The target is a putative ACR (COG1430) from Lautropia.

Target sequence: MAAPAPAGLADGGTHWARGWRRAQGASIRMASLLLVAGTSLAGIQPAQATPPYRMPVVELEAGGQRIDAELARTEPERERGLMHRTVMPENHGMLFVFEQPAQYCFWMRNTLIPLTVAFLDEDGKVADLADMQPRDERSHCPSRPVRHALEMNQGWFDAHGVKVGDVVKGLETVPNGEPKP

Starting nanobody, numbered sequentially along the chain: EVQLLESGGGEVQPGGSLRLSCAASGFTFSSYIMSWYRQAPGKQREWVSTINRSGDPIYAESVKGRFTISRDNAKNTLYLQMSSLRAEDTAVYYCAKLRLRRFWTINSPSSVDYWGQGTLVTVKP

Structure prediction before any mutation:
């Protein structure tokens, strides 16, 4: 039972931010020239860990918390998922939306941050929860067919008291998944 | 060209055993998740078992405890050891190479990239 420390936690969202903090301290302070030179230290601009592709976002609610979930409704969006992300904000997640109910088994190949998947039934109740470790190729499958799977940072559901049987609200505004082409 | 060539099917009495093999070529076998599916006469093709690249298996509930999936990456071969066979196990068994993506679907061909031609298993009533 090795639960590696959540990879993103150390810096509240970015491992590279540690280096960024040091760089900020170091880029000080040429401030003697301050005013003007500072304006163009373009190399100091923090690199935001943005996704390479912008997805629609919906608002969900669970455990008394607002969730901003990216929608993965099309086949390319679902196939990419959260792969290659190095950080995700605390109340941010991804909602996978499928056209047909099925037992969709998930794995973490090419996925770098620890996640928990919640498989949601038609009423938005959590049918299953599974913790998934970065890069682990073990499959995590729901116990019954679902059309929605919500991925959050690992630990999020526990921290907010969300368990199997609890309801994720907001699914009524979510369009159906697009069929595979 | 991808090839998946199943063998080992045949007739067997209830309670008997068979071992199926699937010889794979035309792709890097060790890089892919592999599955067995089966199709009984007049029924839809159904998932039997899947094995990841490292050899970790998962099974359909109807075969758990009776079937064992395995792979030999050095020989590019997928196996299904079947024991305690029952009449309802009668089917054509298909080797399947899965697409690489974030998820795959139990009991749905949408996850399968390429199918073998199948090998028939008949369990006498």
């Amino acid at each position: 039972m090795a639960a590696p420390a959540p990879a993103g936690l150390a810096d509240g969202g970015t491992h590279w931010a540690r280096g960024w903090r040091r760089a900020q301290g170091a880029s000080i302070r040429m401030a003697s020239l301050l005013l003007v030179a500072g304006t163009s230290l373009a190399g100091i601009q923090p690199a935001q860990a943005t996704p390479p592709y912008r997805m629609p976002v919906v608002e969900l609610e669970a455990g008394g918390q607002r969730i901003d979930a990216e929608l993965a409704r099309t086949e390319p969006e679902r196939e990419r998922g959260l792969m290659h992300r190095t950080v995700m904000p605390e109340n941010h997640g991804m909602l996978f939306v499928f056209e047909q109910p099925a037992q969709y088994c998930f794995w973490m190949r090419n996925t770098l941050i620890p996640l928990t998947v919640a498989f949601l039934d038609e009423d938005g109740k959590v049918a299953d929860l599974a913790d998934m470790q970065p890069r682990d190729e073990r499959s995590h499958c729901p116990s019954r067919p679902v059309r929605h799977a919500l991925e959050m940072n690992q630990g999020w559901f526990d921290a907010h008291g969300v368990k199997v049987g609890d309801v994720v609200k907001g699914l009524e505004t979510v369009p159906n998944g697009e069929p595979k082409p | 060209e991808v090839q998946l060539l199943e063998s080992g099917g045949g007739e067997v009495q209830p309670g008997g055993s068979l071992r199926l093999s699937c010889a794979a070529s035309g792709f890097t076998f060790s890089s892919y998740i592999m599955s067995w599916y089966r199709q009984a006469p007049g029924k839809q093709r159904e998932w039997v078992s899947t094995i990841n690249r490292s050899g970790d298996p998962i099974y359909a509930e109807s075969v758990k405890g009776r079937f064992t999936i395995s792979r030999d990456n050095a020989k590019n071969t997928l196996y299904l050891q079947m024991s305690s066979l029952r009449a309802e196990d009668t089917a054509v068994y298909y080797c399947a190479k899965l697409r690489l993506r974030r998820f795959w679907t139990i009991n749905s061909p949408s996850s399968v990239d390429y199918w073998g031609q199948g090998t028939l298993v008949t369990v006498k009533p």

All structures and binding effects described here are predicted by computer, and none has been measured in a laboratory.

What happens when p.Ile33Val shortens the binder's CDR1 isoleucine, which rests against target Trp107? Predicted binding is essentially unchanged, and the starting design remains the reference, the best design so far. Valine still reaches Trp107, so the extra carbon of isoleucine probably adds little.

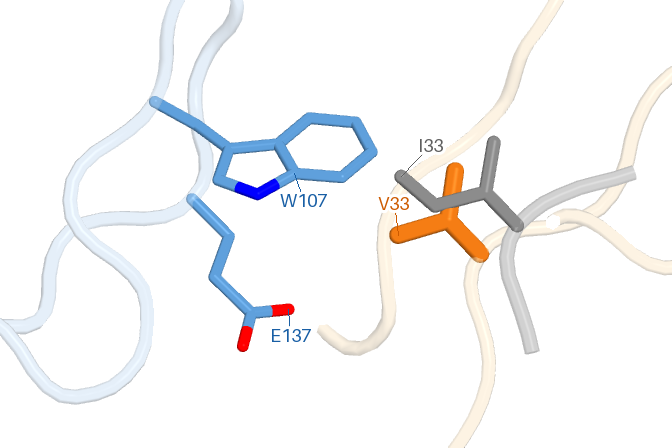
The edit p.Ile33Val, with the old side chain in gray, the new one in orange and target Trp107 and Glu137 in blue. Here and below, any dashes link polar atoms that lie close in one sampled model; the text goes by what most predictions agree on, which may be fewer bonds.

Binder Arg102, in CDR3, forms a salt bridge with target Glu151, hydrogen-bonds to Thr111 and the Trp107 backbone, and touches Glu79 and Met83. What does p.Arg102Trp do? Predicted affinity falls sharply, and the mutant cannot be placed on the target with confidence. A neutral, rigid indole probably cannot replace a flexible side chain that ends in a positive charge and several hydrogen-bond donors.

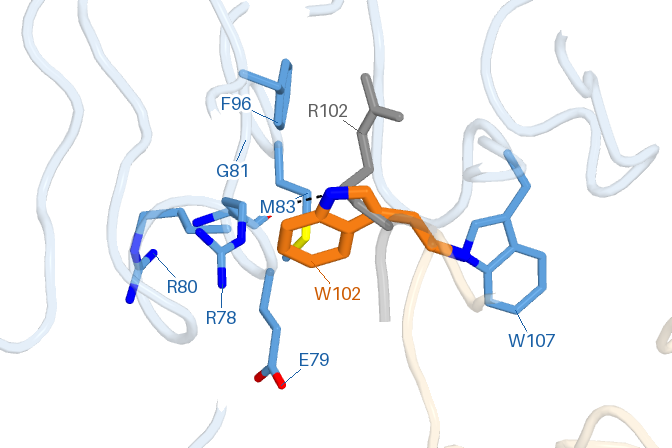
The edit p.Arg102Trp among target Glu79, Met83 and Trp107.

How does p.Trp104Asp fare, given that this CDR3 tryptophan lies against target Cys105 and Ser139 and hydrogen-bonds to both? Predicted binding is about the same, so the reference stays. Aspartate keeps only the backbone bond to Cys105, and the binder shifts. It loses the contacts of its Ile33 and Arg53, while CDR3 gains others with target Phe96, Cys105 and Trp107, which may offset the loss.

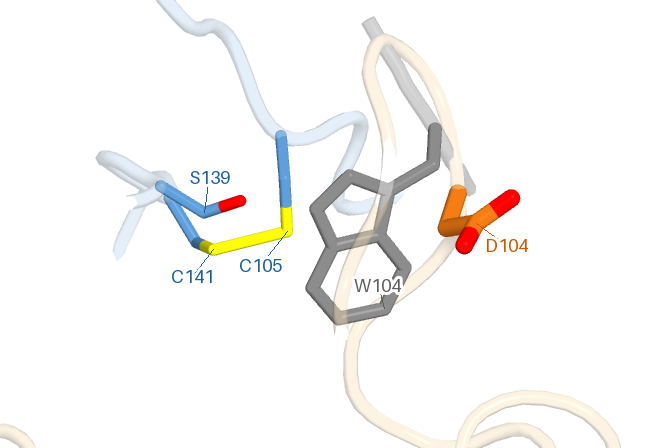
The edit p.Trp104Asp beside target Cys105, Ser139 and Cys141.

Further along CDR3, Ile106 pairs its backbone with target Gln103 and nestles against that residue, Cys105 and Cys141. What follows from p.Ile106Met? Predicted binding is improved, and this mutant becomes the reference. Methionine has the same partners, so the contacts alone do not explain the gain. Its flexible, unbranched chain may fit more comfortably against the cysteines.

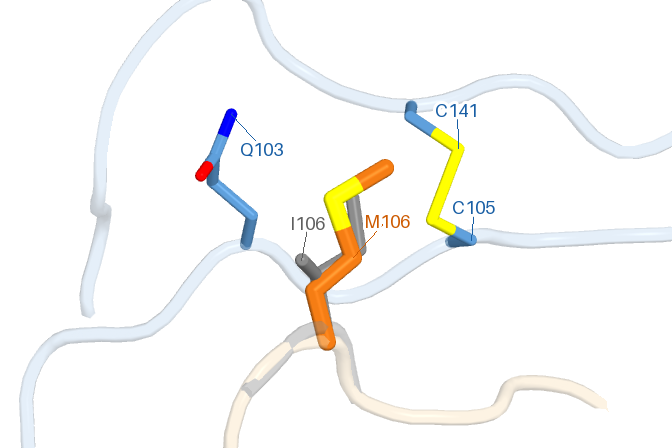
The edit p.Ile106Met with target Gln103, Cys105 and Cys141.

With Met106 in place, what if p.Trp104Leu puts leucine where the binder's tryptophan meets target Cys105 and Ser139? Predicted binding is greatly reduced, and no reliable binding mode emerges. Hydrophobicity alone seems not to replace the broad ring and its hydrogen bond. Aspartate may have escaped this penalty through the shift in pose that accompanied it.

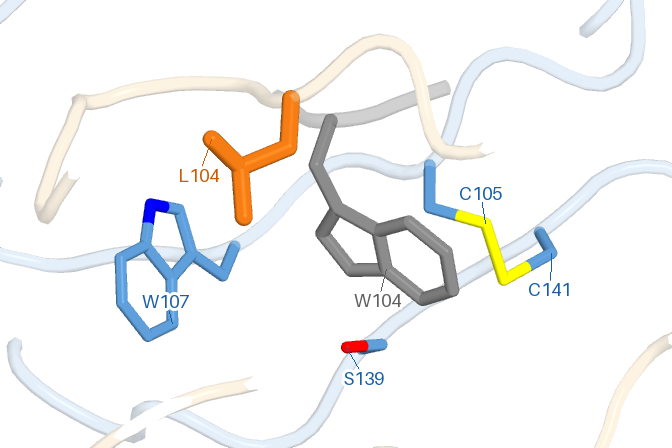
The edit p.Trp104Leu near target Cys105, Trp107 and Ser139.

What does p.Arg102Tyr make of the binder arginine's links to target Glu151, Thr111 and Trp107? Predicted affinity falls steeply, leaving no trustworthy model of the complex. Tyrosine can donate a hydrogen bond, but it has no positive charge for Glu151, a likely weakness it shares with tryptophan.

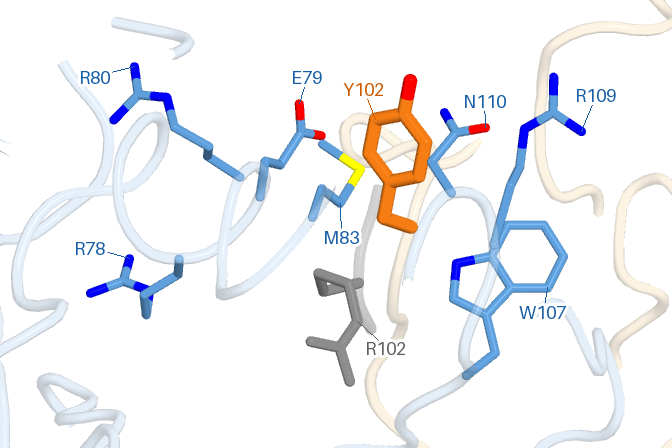
The edit p.Arg102Tyr among target Glu79, Met83 and Trp107.

In CDR2, binder Arg53 makes a salt bridge with target Glu137 but also sits near the like charge of target Arg109. Which way does p.Arg53Asn tip the balance? Predicted binding is reduced. Asparagine still touches Glu137 and hydrogen-bonds to it, and the backbone of binder Ser31 gains a bond to Arg109. Even so, the salt bridge appears to be worth more than relief from the repulsion.

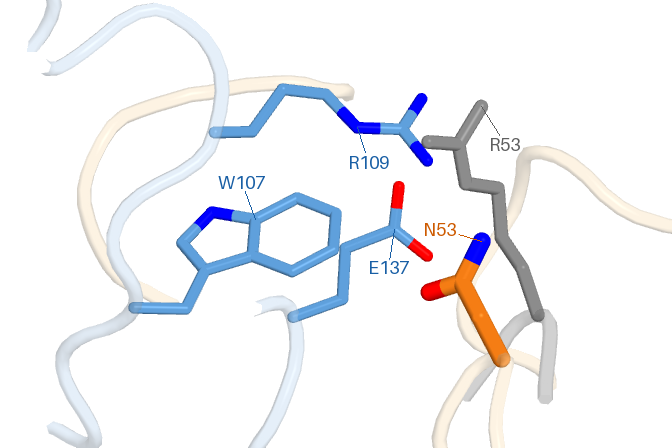
The edit p.Arg53Asn with target Trp107, Arg109 and Glu137.

Binder Leu100, in CDR3, leans on target Trp107 in the reference. What happens when p.Leu100Gly removes its side chain? Predicted affinity rises greatly, and Gly100 joins Met106 in the reference. Glycine only grazes target Glu79 and Trp107, but other contacts change. Binder Arg99 gains a salt bridge with target Glu75, and the backbones of binder Arg101 and Ser31 bond to target Glu79 and Arg109, respectively. Binder Arg102 loses its bond to Thr111, and Arg53 its packing against Glu137. The extra room and backbone freedom probably let the loop settle better overall.

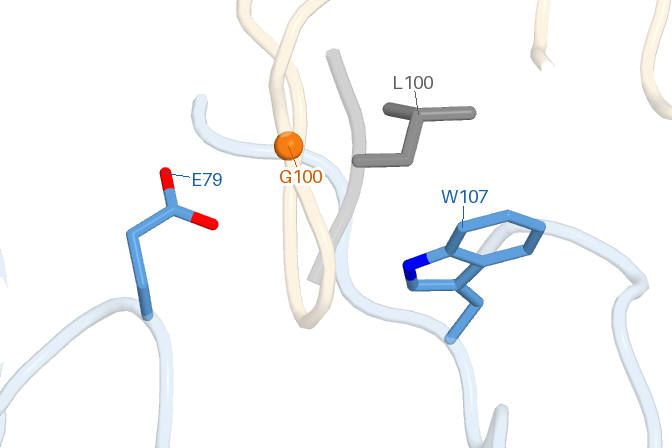
The edit p.Leu100Gly beside target Glu79 and Trp107.

How does the binder respond to p.Met106His, where methionine covers target Gln103, Cys105 and Cys141? Predicted binding is much reduced, and the mutant's placement is uncertain. A stiff, polar imidazole probably suits the cysteine surface less well than the nonpolar chains of methionine and isoleucine.

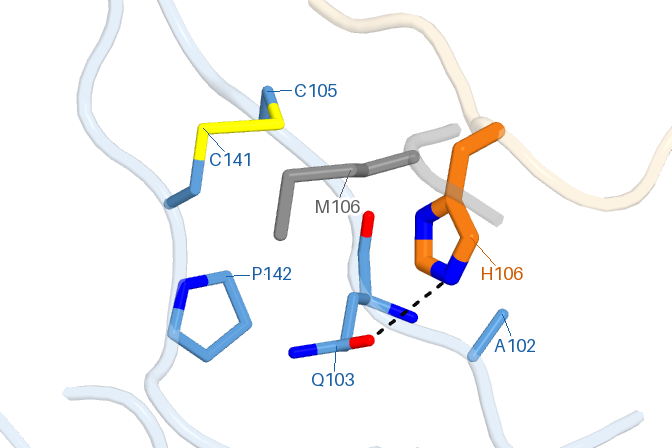
The edit p.Met106His near target Gln103, Cys105 and Cys141.

Binder Phe103, in CDR3, sits among target Phe98, Tyr104 and Phe106 and also touches Arg78 and Glu79. What is the effect of p.Phe103Leu? Predicted affinity falls. Leucine picks up target Phe96 but loses Glu79 and Tyr104, which suggests that it is too small to span this largely aromatic pocket.

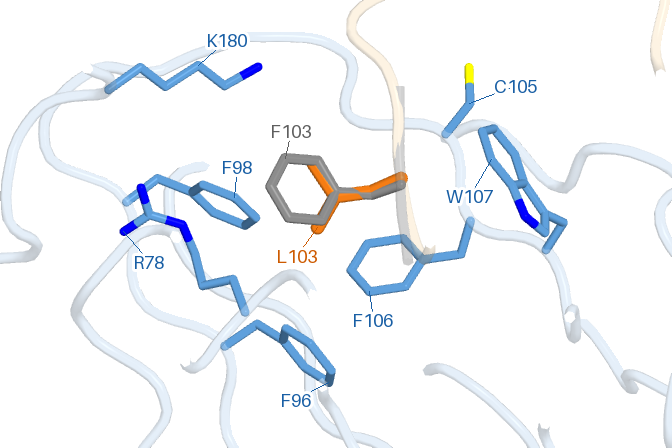
The edit p.Phe103Leu, with the old binder laid onto the new pose, among target Arg78, Phe96, Phe98 and Phe106.

And what of p.Phe103Met, which puts a flexible chain where the binder's ring meets that same aromatic pocket? Here predicted binding is strongly reduced. Methionine touches the same target residues as leucine. Binder Asn52 gains contact with target Trp107, while Arg99 loses its salt bridge to Glu75. Together, the two mutants suggest that the pocket prefers a broad, flat ring.

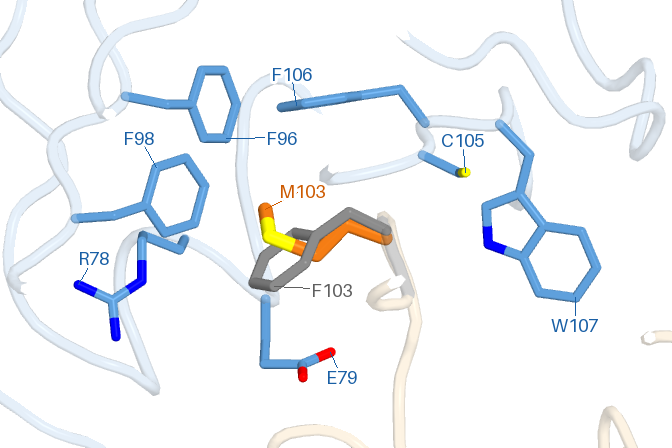
The edit p.Phe103Met among target Arg78, Phe96, Phe98 and Phe106.

Binder Arg102 now contacts target Met83, the Trp107 backbone and Glu151. Where does p.Arg102Leu lead? The result is a large fall in predicted affinity. Leucine keeps the backbone pairing with Trp107 and lies against target Glu79, Arg80, Gly81 and Met83. That packing apparently cannot make up for the lost salt bridge and side-chain hydrogen bond.

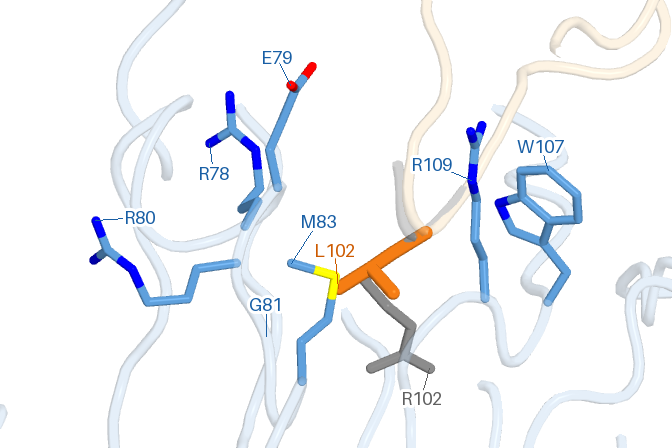
The edit p.Arg102Leu beside target Glu79, Arg80, Gly81 and Met83.

How does p.Arg102Trp behave in a loop carrying Gly100 and Met106, where the arginine still pairs with target Glu151? Predicted binding is again greatly reduced, with no dependable pose. The preference for arginine seems to survive the changes around it.

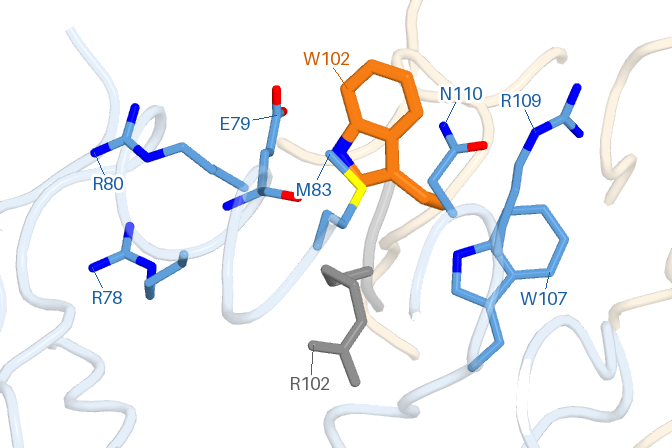
The edit p.Arg102Trp near target Glu79, Met83, Trp107 and Arg109.

Binder Thr105, in CDR3, rests on target Tyr104. What comes of making it larger and more hydrophobic with p.Thr105Ile? Predicted affinity falls a long way. Isoleucine still meets Tyr104, but binder Ser31 and Arg53 lose contacts with target Arg109, and Arg99 loses its salt bridge to Glu75. The added bulk may disturb how the whole binder sits.

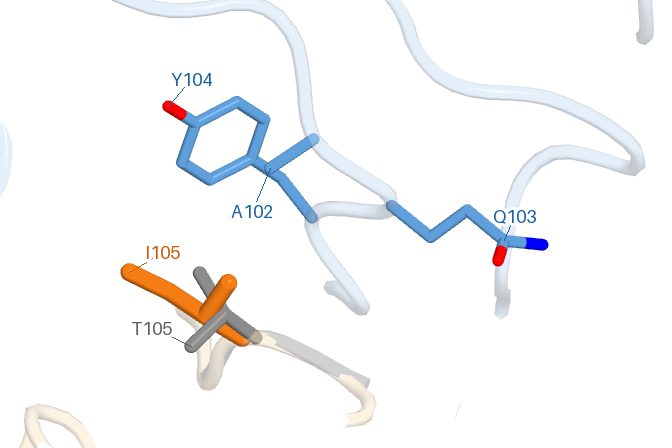
The edit p.Thr105Ile with target Ala102, Gln103 and Tyr104.

What if p.Phe103Trp enlarges the binder's ring between target Arg78, Glu79, Phe98, Tyr104 and Phe106? Predicted binding is improved, and Trp103 is carried into the reference. Tryptophan keeps all those partners and adds a hydrogen bond to the Arg78 backbone, while binder Arg53 gains packing against target Trp107 and Glu137. The indole probably helps by combining a wider aromatic face with a donor that phenylalanine lacks.

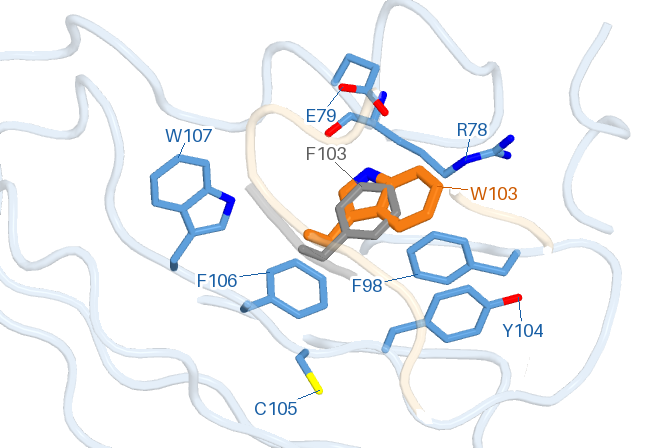
The edit p.Phe103Trp among target Arg78, Phe98, Tyr104 and Phe106.

With Trp103 nearby, what does p.Thr105Ile do at the binder threonine that touches target Tyr104? Once more, predicted binding is sharply reduced, and this time the complex cannot be modelled confidently. Threonine's small size or its hydroxyl may matter, but the contacts do not show which.

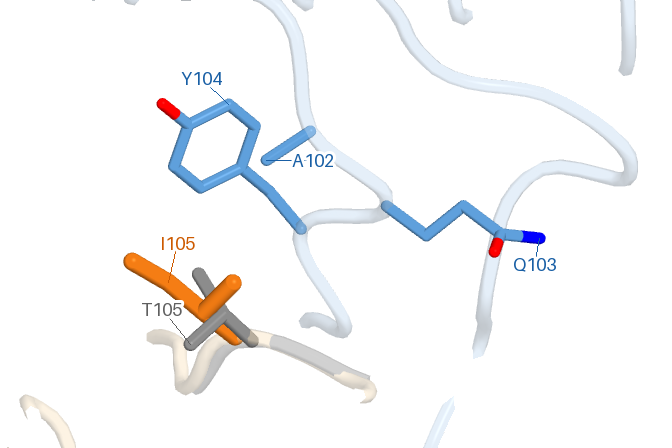
The edit p.Thr105Ile beside target Ala102, Gln103 and Tyr104.

Binder Val112, late in CDR3, only brushes target Lys180. What does a much larger side chain bring in p.Val112Trp? Predicted affinity falls heavily. Tryptophan finds no consistent partner on the target, and binder Arg101 trades its backbone bond to target Glu79 for a salt bridge with Glu75. The cost is probably indirect, through a change in the loop's shape.

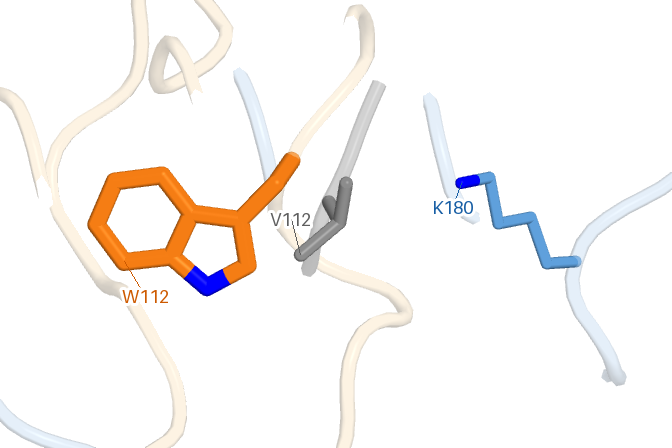
The edit p.Val112Trp near target Lys180.

The best design overall is p.Leu100Gly + p.Phe103Trp + p.Ile106Met, whose predicted binding is greatly improved over the start and whose interface is modelled with confidence.

Its sequence is: EVQLLESGGGEVQPGGSLRLSCAASGFTFSSYIMSWYRQAPGKQREWVSTINRSGDPIYAESVKGRFTISRDNAKNTLYLQMSSLRAEDTAVYYCAKLRGRRWWTMNSPSSVDYWGQGTLVTVKP

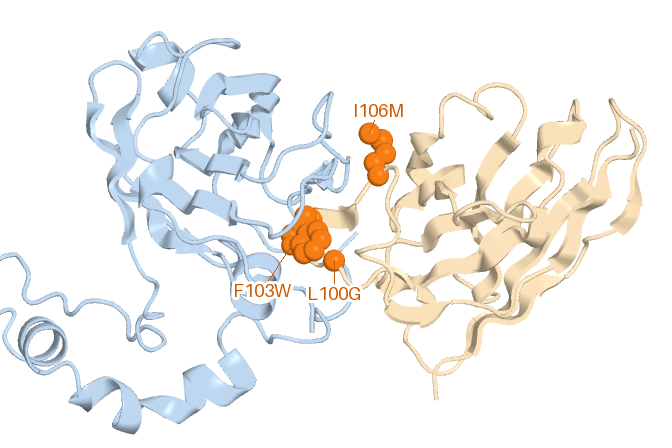
The whole final complex, with the target in pale blue, the binder in pale orange and the side chains that differ from the start as orange spheres.

The predictions favor a binder whose CDR3 carries the interface, with the backbones of residues 102, 104 and 106 bonded to those of target Trp107, Cys105 and Gln103. Along this stretch they favor arginine at 102 to reach target Glu151, a large aromatic at 103, preferably tryptophan, threonine at 105 and a flexible, nonpolar methionine at 106. Tryptophan suits 104, although aspartate is tolerated with a shifted pose. Glycine at 100 appears to help its neighbors engage, and binder Arg53 and Arg99 supply positive charges for target Glu137 and Glu75. Either isoleucine or valine serves at 33.

The predictions argue against removing the binder's charge at 102 or 53, using a nonaromatic chain at 103, or placing leucine at 104, isoleucine at 105, histidine at 106 or tryptophan at 112.